# Nanobody mutants against a Streptomycetaceae phospholipase

The target was a phospholipase from Streptomycetaceae, possibly a single domain of the enzyme, and the binder was a nanobody (VHH).

Target sequence: MPRVTTPDHHTQDPHQHEHLPLPVPSHKGSVVLDIGAGNGALVIHANAVDDGLEIHISPAGRDEQRTHAAVRPRHLPDRTLFAAVITPLPAGSYTVWHQHGARHGTTVINDGQVSDYQWT

Starting binder: AVQLQASGGGFVQPGGSLRLSCAASGFTSISMVVGWFRQAPGKEREFVSAIITISGITYYADSVKGRFTISRDNSKNTVYLQMNSLRAEDTATYYCAAGNSISADSRKWSYWGQGTQVTVSS

Computed backbone of the complex, before any changes:
Amino acid sequence: MPRVTTPDHHTQDPHQHEHLPLPVPSHKGSVVLDIGAGNGALVIHANAVDDGLEIHISPAGRDEQRTHAAVRPRHLPDRTLFAAVITPLPAGSYTVWHQHGARHGTTVINDGQVSDYQWT
Amino acid sequence: AVQLQASGGGFVQPGGSLRLSCAASGFTSISMVVGWFRQAPGKEREFVSAIITISGITYYADSVKGRFTISRDNSKNTVYLQMNSLRAEDTATYYCAAGNSISADSRKWSYWGQGTQVTVSS
């Protein structure tokens, strides 16, 4: 079972980051993935107040199998939005967790698709 | 309305380079995936590369890995395809496409731009 012990759990610093607690919006999306290999992506939409918040998810019915990503600023030409992005993510149903451990909600990840989830 | 404008095509000798641009407007979702497809005469439209614009995560067809690089410009709503070490078989009309898909199947992409011609000839 994957236990998420990646650098995403580390304290934020001012440098660039992409997936870990150090995702870099423009620094490097260096992951090269096969398209349609049973995986999708999840974008969790949040607000500026949530910048740096680690959001944890787990497959439905397997609460101990957590993965996570931090909410980071996402710069567009006309605005900055705040989101966490998790990919690759095996297709299936997932529980999204509050930072204090309660269930926030559920979402479904489809093969080859980017799914949206509203934190707020 | 979603609009995509591809540009940057041209004539180049084998081993040369070109950079294509895809300017995008009218999107209502930050989860946009932008991709490049190409089509040579008499052939099916073929996936080349894609980027999840919000995260910068990239995908490449095997035929272009190591030669082509997809990227985005945060200050413009523009995605680039840097094509290096070009070969005659890269000759095609290149199309940019957008949607919420990370699929090599062109039918799963909702929005398409006009093509830009790339010709690689010795």
């Amino acid at each position: 079972m994957p236990r998420v012990t990646t650098p995403d759990h580390h304290t934020q610093d001012p440098h660039q980051h992409e997936h870990l607690p150090l995702p870099v919006p423009s620094h490097k999306g260096s992951v090269v993935l096969d398209i349609g290999a049973g995986n999708g992506a999840l974008v969790i939409h949040a607000n500026a107040v949530d910048d740096g918040l680690e959001i944890h998810i787990s497959p439905a019915g397997r609460d101990e199998q957590r993965t996570h990503a931090a909410v980071r600023p996402r710069h567009l030409p006309d605005r900055t939005l705040f989101a966490a992005v998790i990919t690759p993510l095996p297709a299936g149903s997932y529980t999204v967790w509050h930072q204090h451990g309660a269930r926030h909600g559920t979402t479904v990840i489809n093969d080859g698709q980017v799914s949206d989830y509203q934190w707020t | 309305a979603v609009q995509l404008q591809a540009s940057g095509g041209g004539f180049v000798q084998p081993g040369g380079s070109l950079r294509l641009s895809c300017a995008a407007s009218g999107f209502t979702s930050i989860s946009m995936v932008v991709g490049w497809f190409r089509q040579a005469p008499g052939k099916e439209r073929e996936f080349v590369s894609a980027i999840i614009t919000i995260s910068g995560i990239t995908y490449y067809a095997d035929s272009v890995k190591g030669r082509f690089t997809i990227s985005r410009d945060n200050s413009k709503n523009t995605v680039y395809l840097q094509m290096n070490s070009l070969r005659a078989e890269d000759t095609a009309t290149y199309y940019c496409a957008a949607g919420n898909s990370i699929s090599a199947d062109s039918r799963k992409w909702s929005y398409w731009g006009q093509g830009t011609q790339v010709t690689v000839s010795s």

The site comprised strand residues, including target Val31 to Leu33, Val43, Val85 and Val114, and loop residues such as Ile35, Thr87 and Gly112. The nanobody engaged it through all three binding loops (CDR1 to CDR3) and parts of its framework. Numbering is sequential along each chain, not by antibody convention. All structures and effects on binding were computed predictions, not measurements.

## 1. Ser55Ala

The CDR2 mutation Ser55Ala was predicted to strengthen binding over the starting design, and this mutant became the current lead. Both serine and alanine rested against target Val85. Removing the hydroxyl probably suited this nonpolar neighbour, whose side chain offers no hydrogen bond in exchange for displaced water.

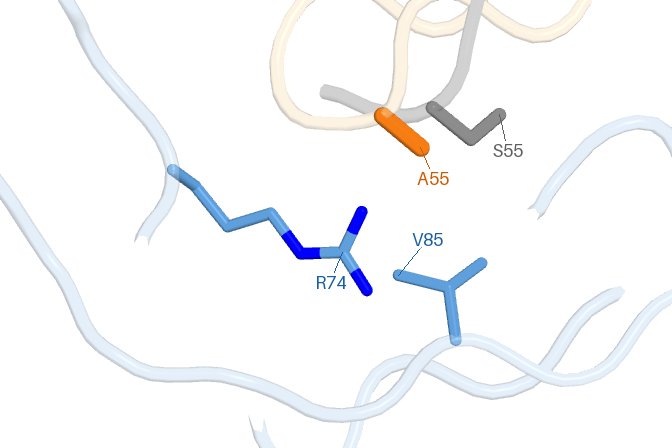
Ser55Ala beside target Arg74 and Val85, with the old side chain gray, the new one orange and target residues blue. In every panel, a dashed line is a polar contact in that particular model; the text follows the consensus of the predictions, so the two can differ.

## 2. Ile30Ser and Ile54Glu

Combining Ile30Ser in CDR1 with Ile54Glu in CDR2 was predicted to be strongly deleterious. Binder Ile30 had contacted target His45 and Leu81, and binder Ile54 had lain against target Arg74. The mutant could not be placed reliably. The loss of two hydrophobic side chains may have outweighed any attraction between glutamate and arginine.

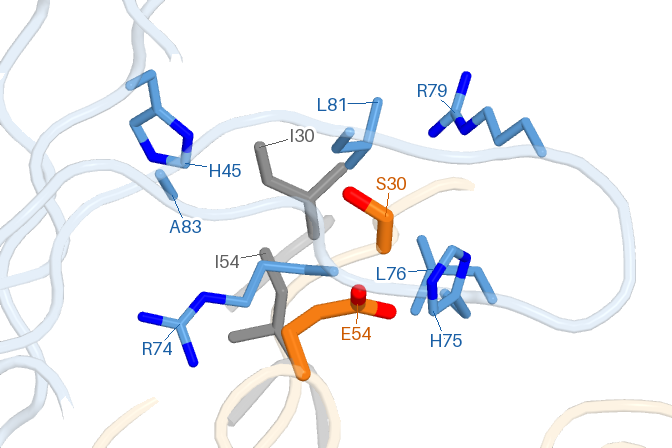
Ile30Ser and Ile54Glu overlaid on the earlier pose, near target His45, Arg74 and Leu81.

## 3. Ile102Leu

In CDR3, Ile102Leu was predicted to be neutral and was not retained. Leucine preserved the contacts with target Gly40 and Gly112, including the backbone hydrogen bond to Gly112, and also reached target Ala41 and Val114. Extra nonpolar contact here apparently offered little.

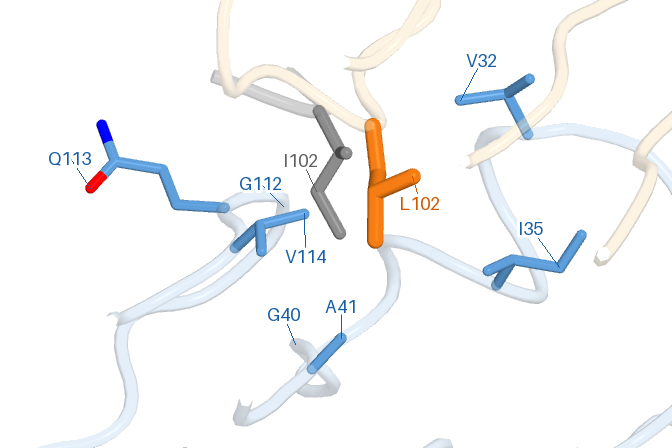
Ile102Leu among target Gly40, Ala41, Gly112 and Val114.

## 4. Ile57Tyr and Ala104Leu

The mutant carrying Ile57Tyr in CDR2 and Ala104Leu in CDR3 scored far below the current lead. The isoleucine had leaned on target Thr87, while the alanine had only grazed target Ile35. No dependable binding mode emerged. Either larger side chain might have crowded the interface.

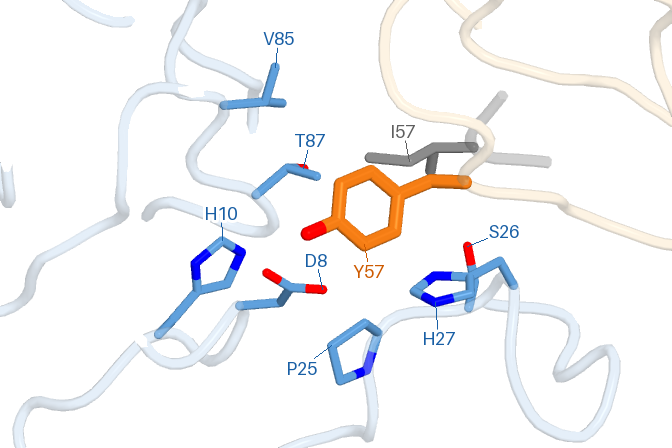
Ile57Tyr with target His27, Val85 and Thr87.

## 5. Gly56Ile and Tyr59Asn

Together, the CDR2 mutations Gly56Ile and Tyr59Asn were predicted to weaken binding. Binder position 56 lacked a consistent target contact in either form. The tyrosine had contacted target Ile35 and hydrogen-bonded to target Thr87, whereas asparagine merely brushed target Leu33 and Asp34, and the binder shifted. Losing the aromatic ring was a plausible cause, although replacing glycine could also have strained the loop.

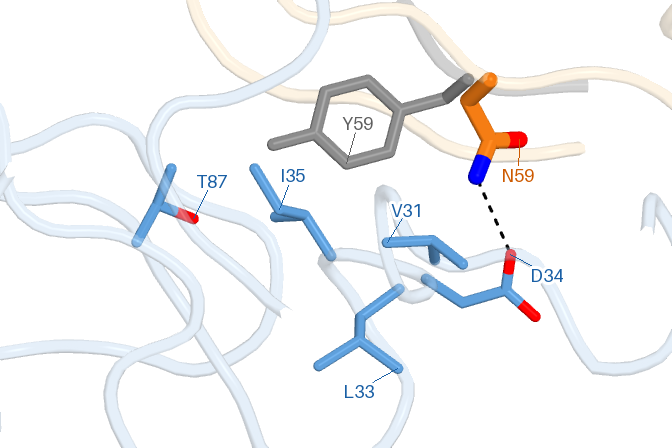
Tyr59Asn near target Leu33, Asp34, Ile35 and Thr87.

## 6. Ile57Ser

With Ile57Ser alone in CDR2, the nanobody was predicted to bind worse. Serine scarcely reached target Thr87, where isoleucine had rested, and the binder moved. Binder Ser101 gained contact with target Gln113, but binder Tyr59 lost its hydrogen bond to target Thr87, and binder Ile102 lost its packing against target Gly40 and Gly112. Hydrophobic bulk at position 57 therefore seemed to help seat both loops.

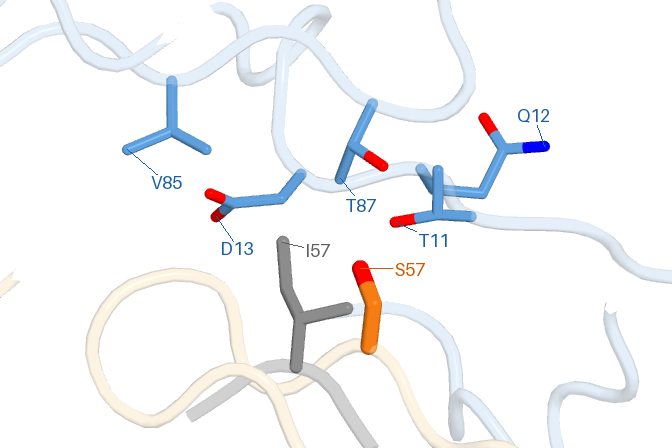
Ile57Ser with target Val85 and Thr87.

## 7. Asn100Arg and Ile102Thr

The CDR3 pair Asn100Arg and Ile102Thr was predicted to be beneficial, and both joined Ala55 in the current lead. Arginine kept the backbone pairing with target Val114, added a hydrogen bond to that backbone and formed a salt bridge with target Asp116. Threonine retained the backbone bond and packing with target Gly112 but gave up target Gly40. The gain could have come from the charge pair, the smaller and more polar threonine, or both.

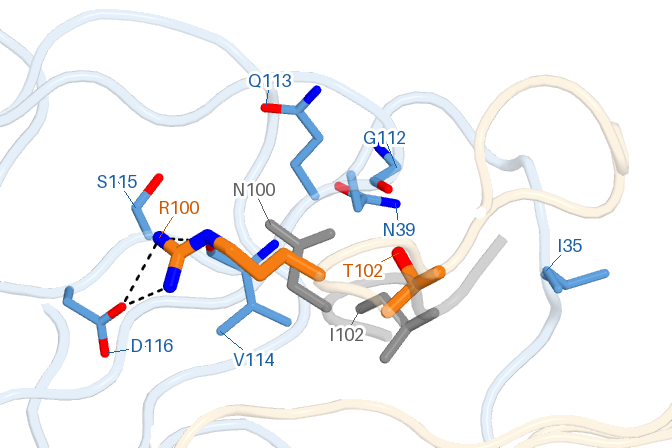
Asn100Arg and Ile102Thr along target Gly112 to Asp116.

## 8. Val33Phe and Thr58Val

Introducing Val33Phe in CDR1 and Thr58Val in CDR2 was predicted to weaken binding greatly. Phenylalanine made fuller contact with target Val114. The new valine kept the backbone pairing with target Val31 and Leu33 and touched target Val32, but lacked threonine's additional hydrogen bond to the Val31 backbone. Binder Arg100 also lost its bonds to target Val114. New packing by binder Ile52, Ser101 and Thr102 apparently could not offset the missing hydrogen bonds.

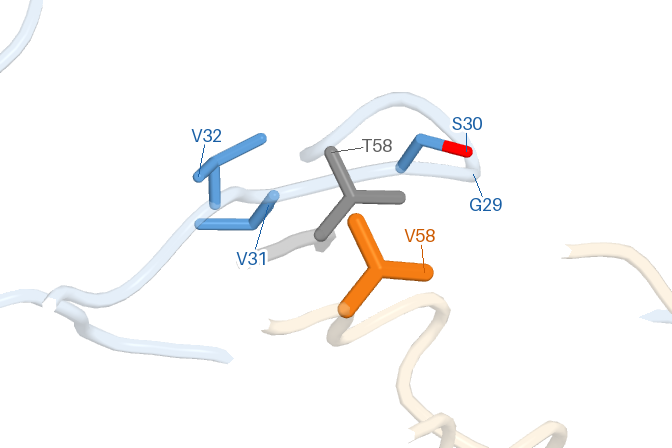
Thr58Val beside target Gly29 to Val32.

## 9. Thr102Leu and Ser103Arg

A mutant with Thr102Leu and Ser103Arg in CDR3 scored below the current lead. Leucine kept the backbone bond to target Gly112 and added contacts with target Ile35, Gly40 and Val114. Arginine, replacing a serine in only marginal contact, formed a salt bridge with target Asp111. These added contacts did not explain the decline.

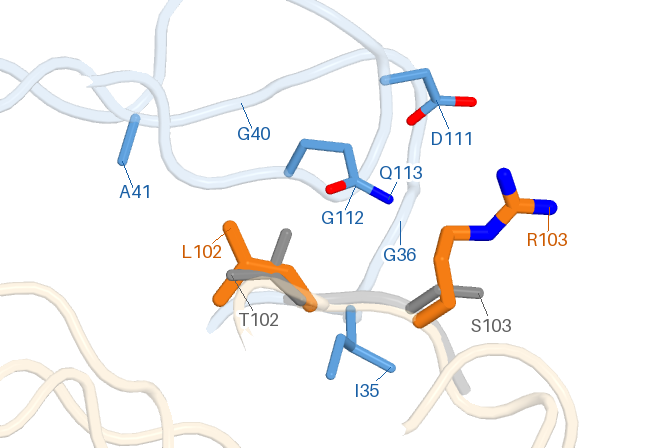
Thr102Leu and Ser103Arg near target Ile35, Gly40, Asp111 and Gly112.

## 10. Ile57Pro and Tyr59Ala

With Ile57Pro and Tyr59Ala in CDR2, the nanobody was predicted to bind far worse. Proline still met target Val31 and Thr87 but lost target Leu33, which binder Ile52 now touched. Alanine kept tyrosine's partners, target Leu33 and Ile35, with a much smaller side chain. Reduced burial, or strain from proline next to the paired backbone of binder Thr58, may have been responsible.

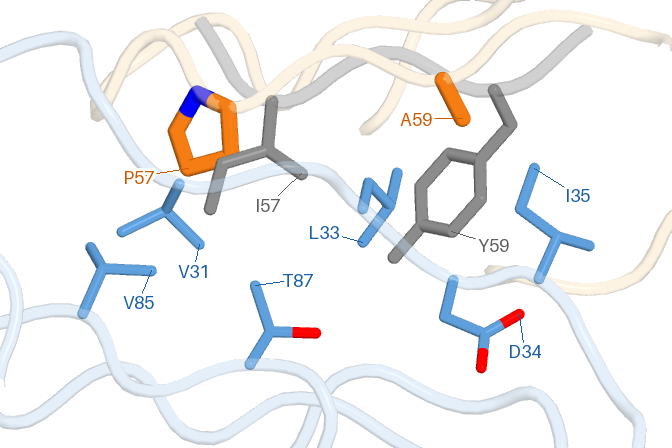
Ile57Pro and Tyr59Ala with target Val31, Leu33, Ile35 and Thr87.

## 11. Ile30Asp and Thr102Leu

Pairing Ile30Asp in CDR1 with Thr102Leu in CDR3 was predicted to be deleterious. Aspartate stayed against target Leu81 and exchanged contact with target His45 for a salt bridge to target Arg79. Leucine spread over more of the site and added a backbone bond to target Gly36. The cost of partly burying a charge might have exceeded these gains, although the mutations were not separated.

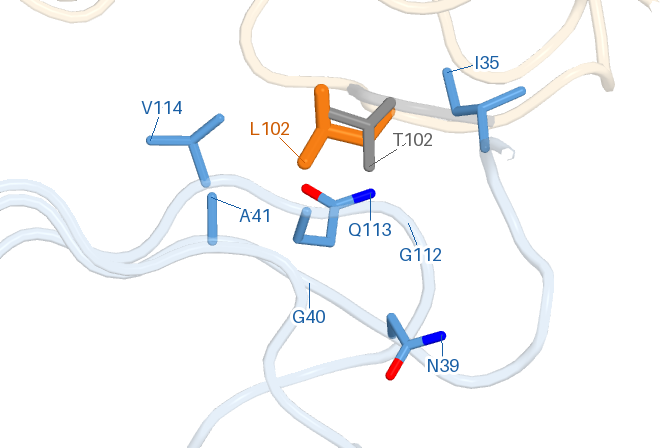
Thr102Leu among target Ile35, Gly40, Ala41 and Gly112 to Val114.

## 12. Ile30Met and Ser103Phe

Ile30Met in CDR1 combined with Ser103Phe in CDR3 scored far below the current lead. Methionine kept target Leu81 but left His45 for Leu76 and Arg79, while phenylalanine lay against target Asp111 and Gly112. The binder shifted, losing the packing of its Phe47 against target Ile35 and of its Thr102 against target Gly112. Accommodating the longer side chains may have displaced it.

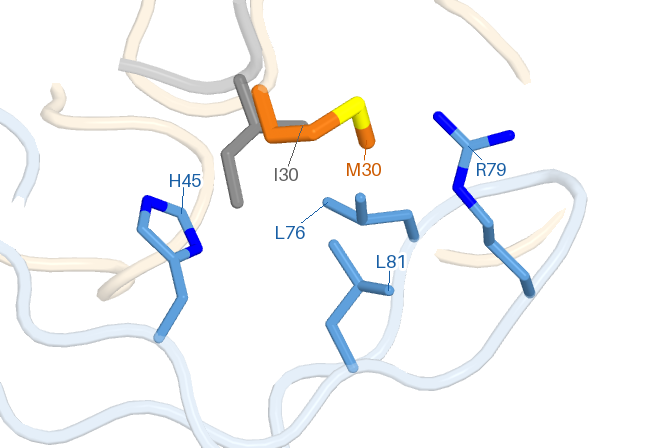
Ile30Met near target His45, Leu76, Arg79 and Leu81.

## 13. Ser31Tyr and Arg100Asn

The mutant with Ser31Tyr in CDR1 and the CDR3 reversion Arg100Asn was predicted to bind better, and became the current lead. Both positions lost their interactions with target Asp116, and tyrosine found no lasting target partner. Asparagine kept the backbone bond to target Val114, binder Val33 settled against that residue, and binder Ser103 gained a backbone bond to target Gly112. Closer seating along this segment may have mattered more than the salt bridge, but neither mutation could be credited alone.

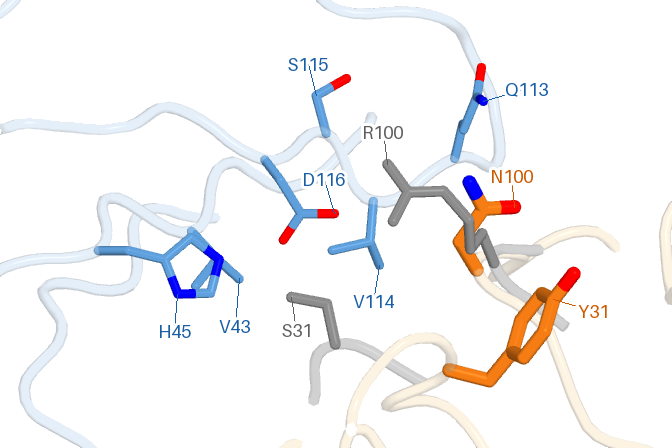
Ser31Tyr and Arg100Asn near target His45, Val114 and Asp116.

## 14. Met32Tyr and Ala55Ser

Met32Tyr in CDR1 and the CDR2 reversion Ala55Ser were jointly predicted to be highly deleterious. The methionine had made no regular target contact, and the alanine had rested on target Val85. The mutant's placement was uncertain. Restoring the hydroxyl probably contributed, in line with mutant 1, but tyrosine might also have disturbed CDR1.

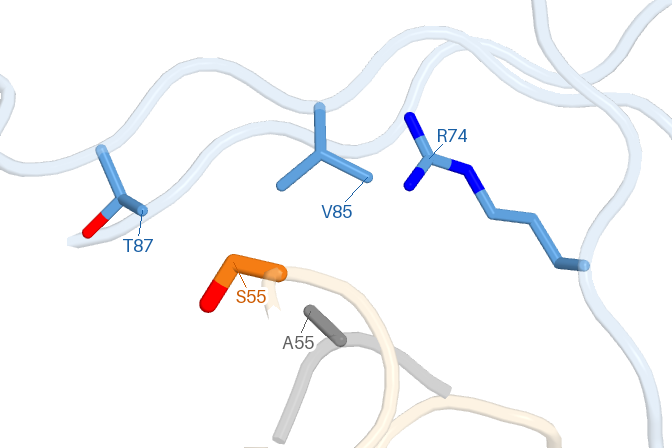
Ala55Ser with target Arg74, Val85 and Thr87.

## 15. Ile54Trp and Ala104Phe

Ile54Trp in CDR2 together with Ala104Phe in CDR3 was predicted to weaken binding severely. The isoleucine had fitted against target Val43, Arg74 and Leu76, and the alanine had lightly touched target Ile35. No reliable complex was obtained, suggesting too little room for one or both aromatic groups.

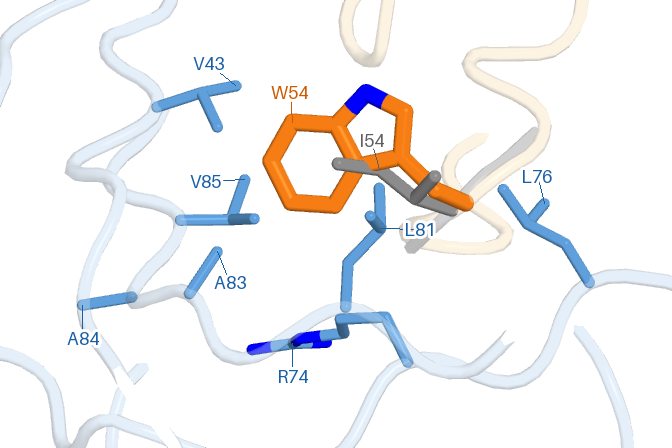
Ile54Trp overlaid on the earlier pose, among target Val43, Arg74, Leu76 and Val85.

## Final design and interface preferences

The best design was mutant 13, which differed from the start by Ser31Tyr, Ser55Ala and Ile102Thr. It was predicted to bind far better than the start, with a confidently modelled interface.

Final binder: AVQLQASGGGFVQPGGSLRLSCAASGFTSIYMVVGWFRQAPGKEREFVSAIITIAGITYYADSVKGRFTISRDNSKNTVYLQMNSLRAEDTATYYCAAGNSTSADSRKWSYWGQGTQVTVSS

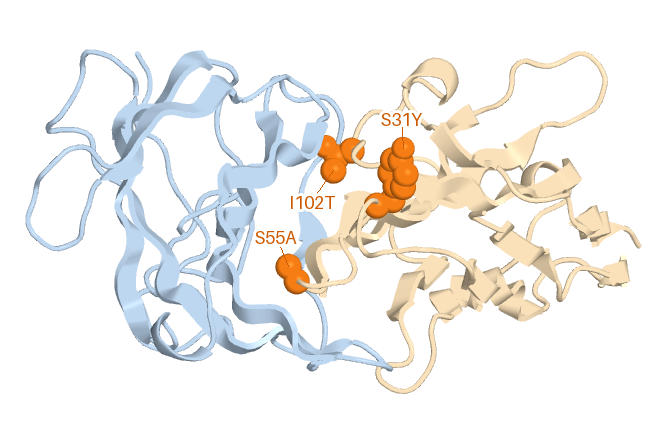
The final complex, with the target pale blue, the binder pale orange and side chains that differ from the start as orange spheres.

The predictions favored a binder that paired its backbone with two target segments. Binder Thr58 bonded to target Val31 and Leu33, with its hydroxyl apparently reinforcing the link, while small polar residues at binder positions 100 to 103 lined target Gly112 and Val114.

Around these bonds, the favored side chains were largely hydrophobic: isoleucine at binder position 54 against target Val43, Arg74 and Leu76, alanine at 55 against target Val85, isoleucine at 57 against target Leu33 and Thr87, and tyrosine at 59 over target Leu33 to Ile35. In the binder framework, Phe47 and Tyr60 covered target Ile35 and Val32, respectively, and Lys65 formed a salt bridge with target Asp34.

The predictions argued most directly against serine at binder positions 55 and 57. Paired mutations suggested, less firmly, keeping binder Ile30 and Tyr59, and avoiding negative charge at 54, proline at 57, valine at 58 and large aromatics at 32, 33, 54, 57, 103 and 104. Additional packing or salt bridges did not reliably improve predicted binding.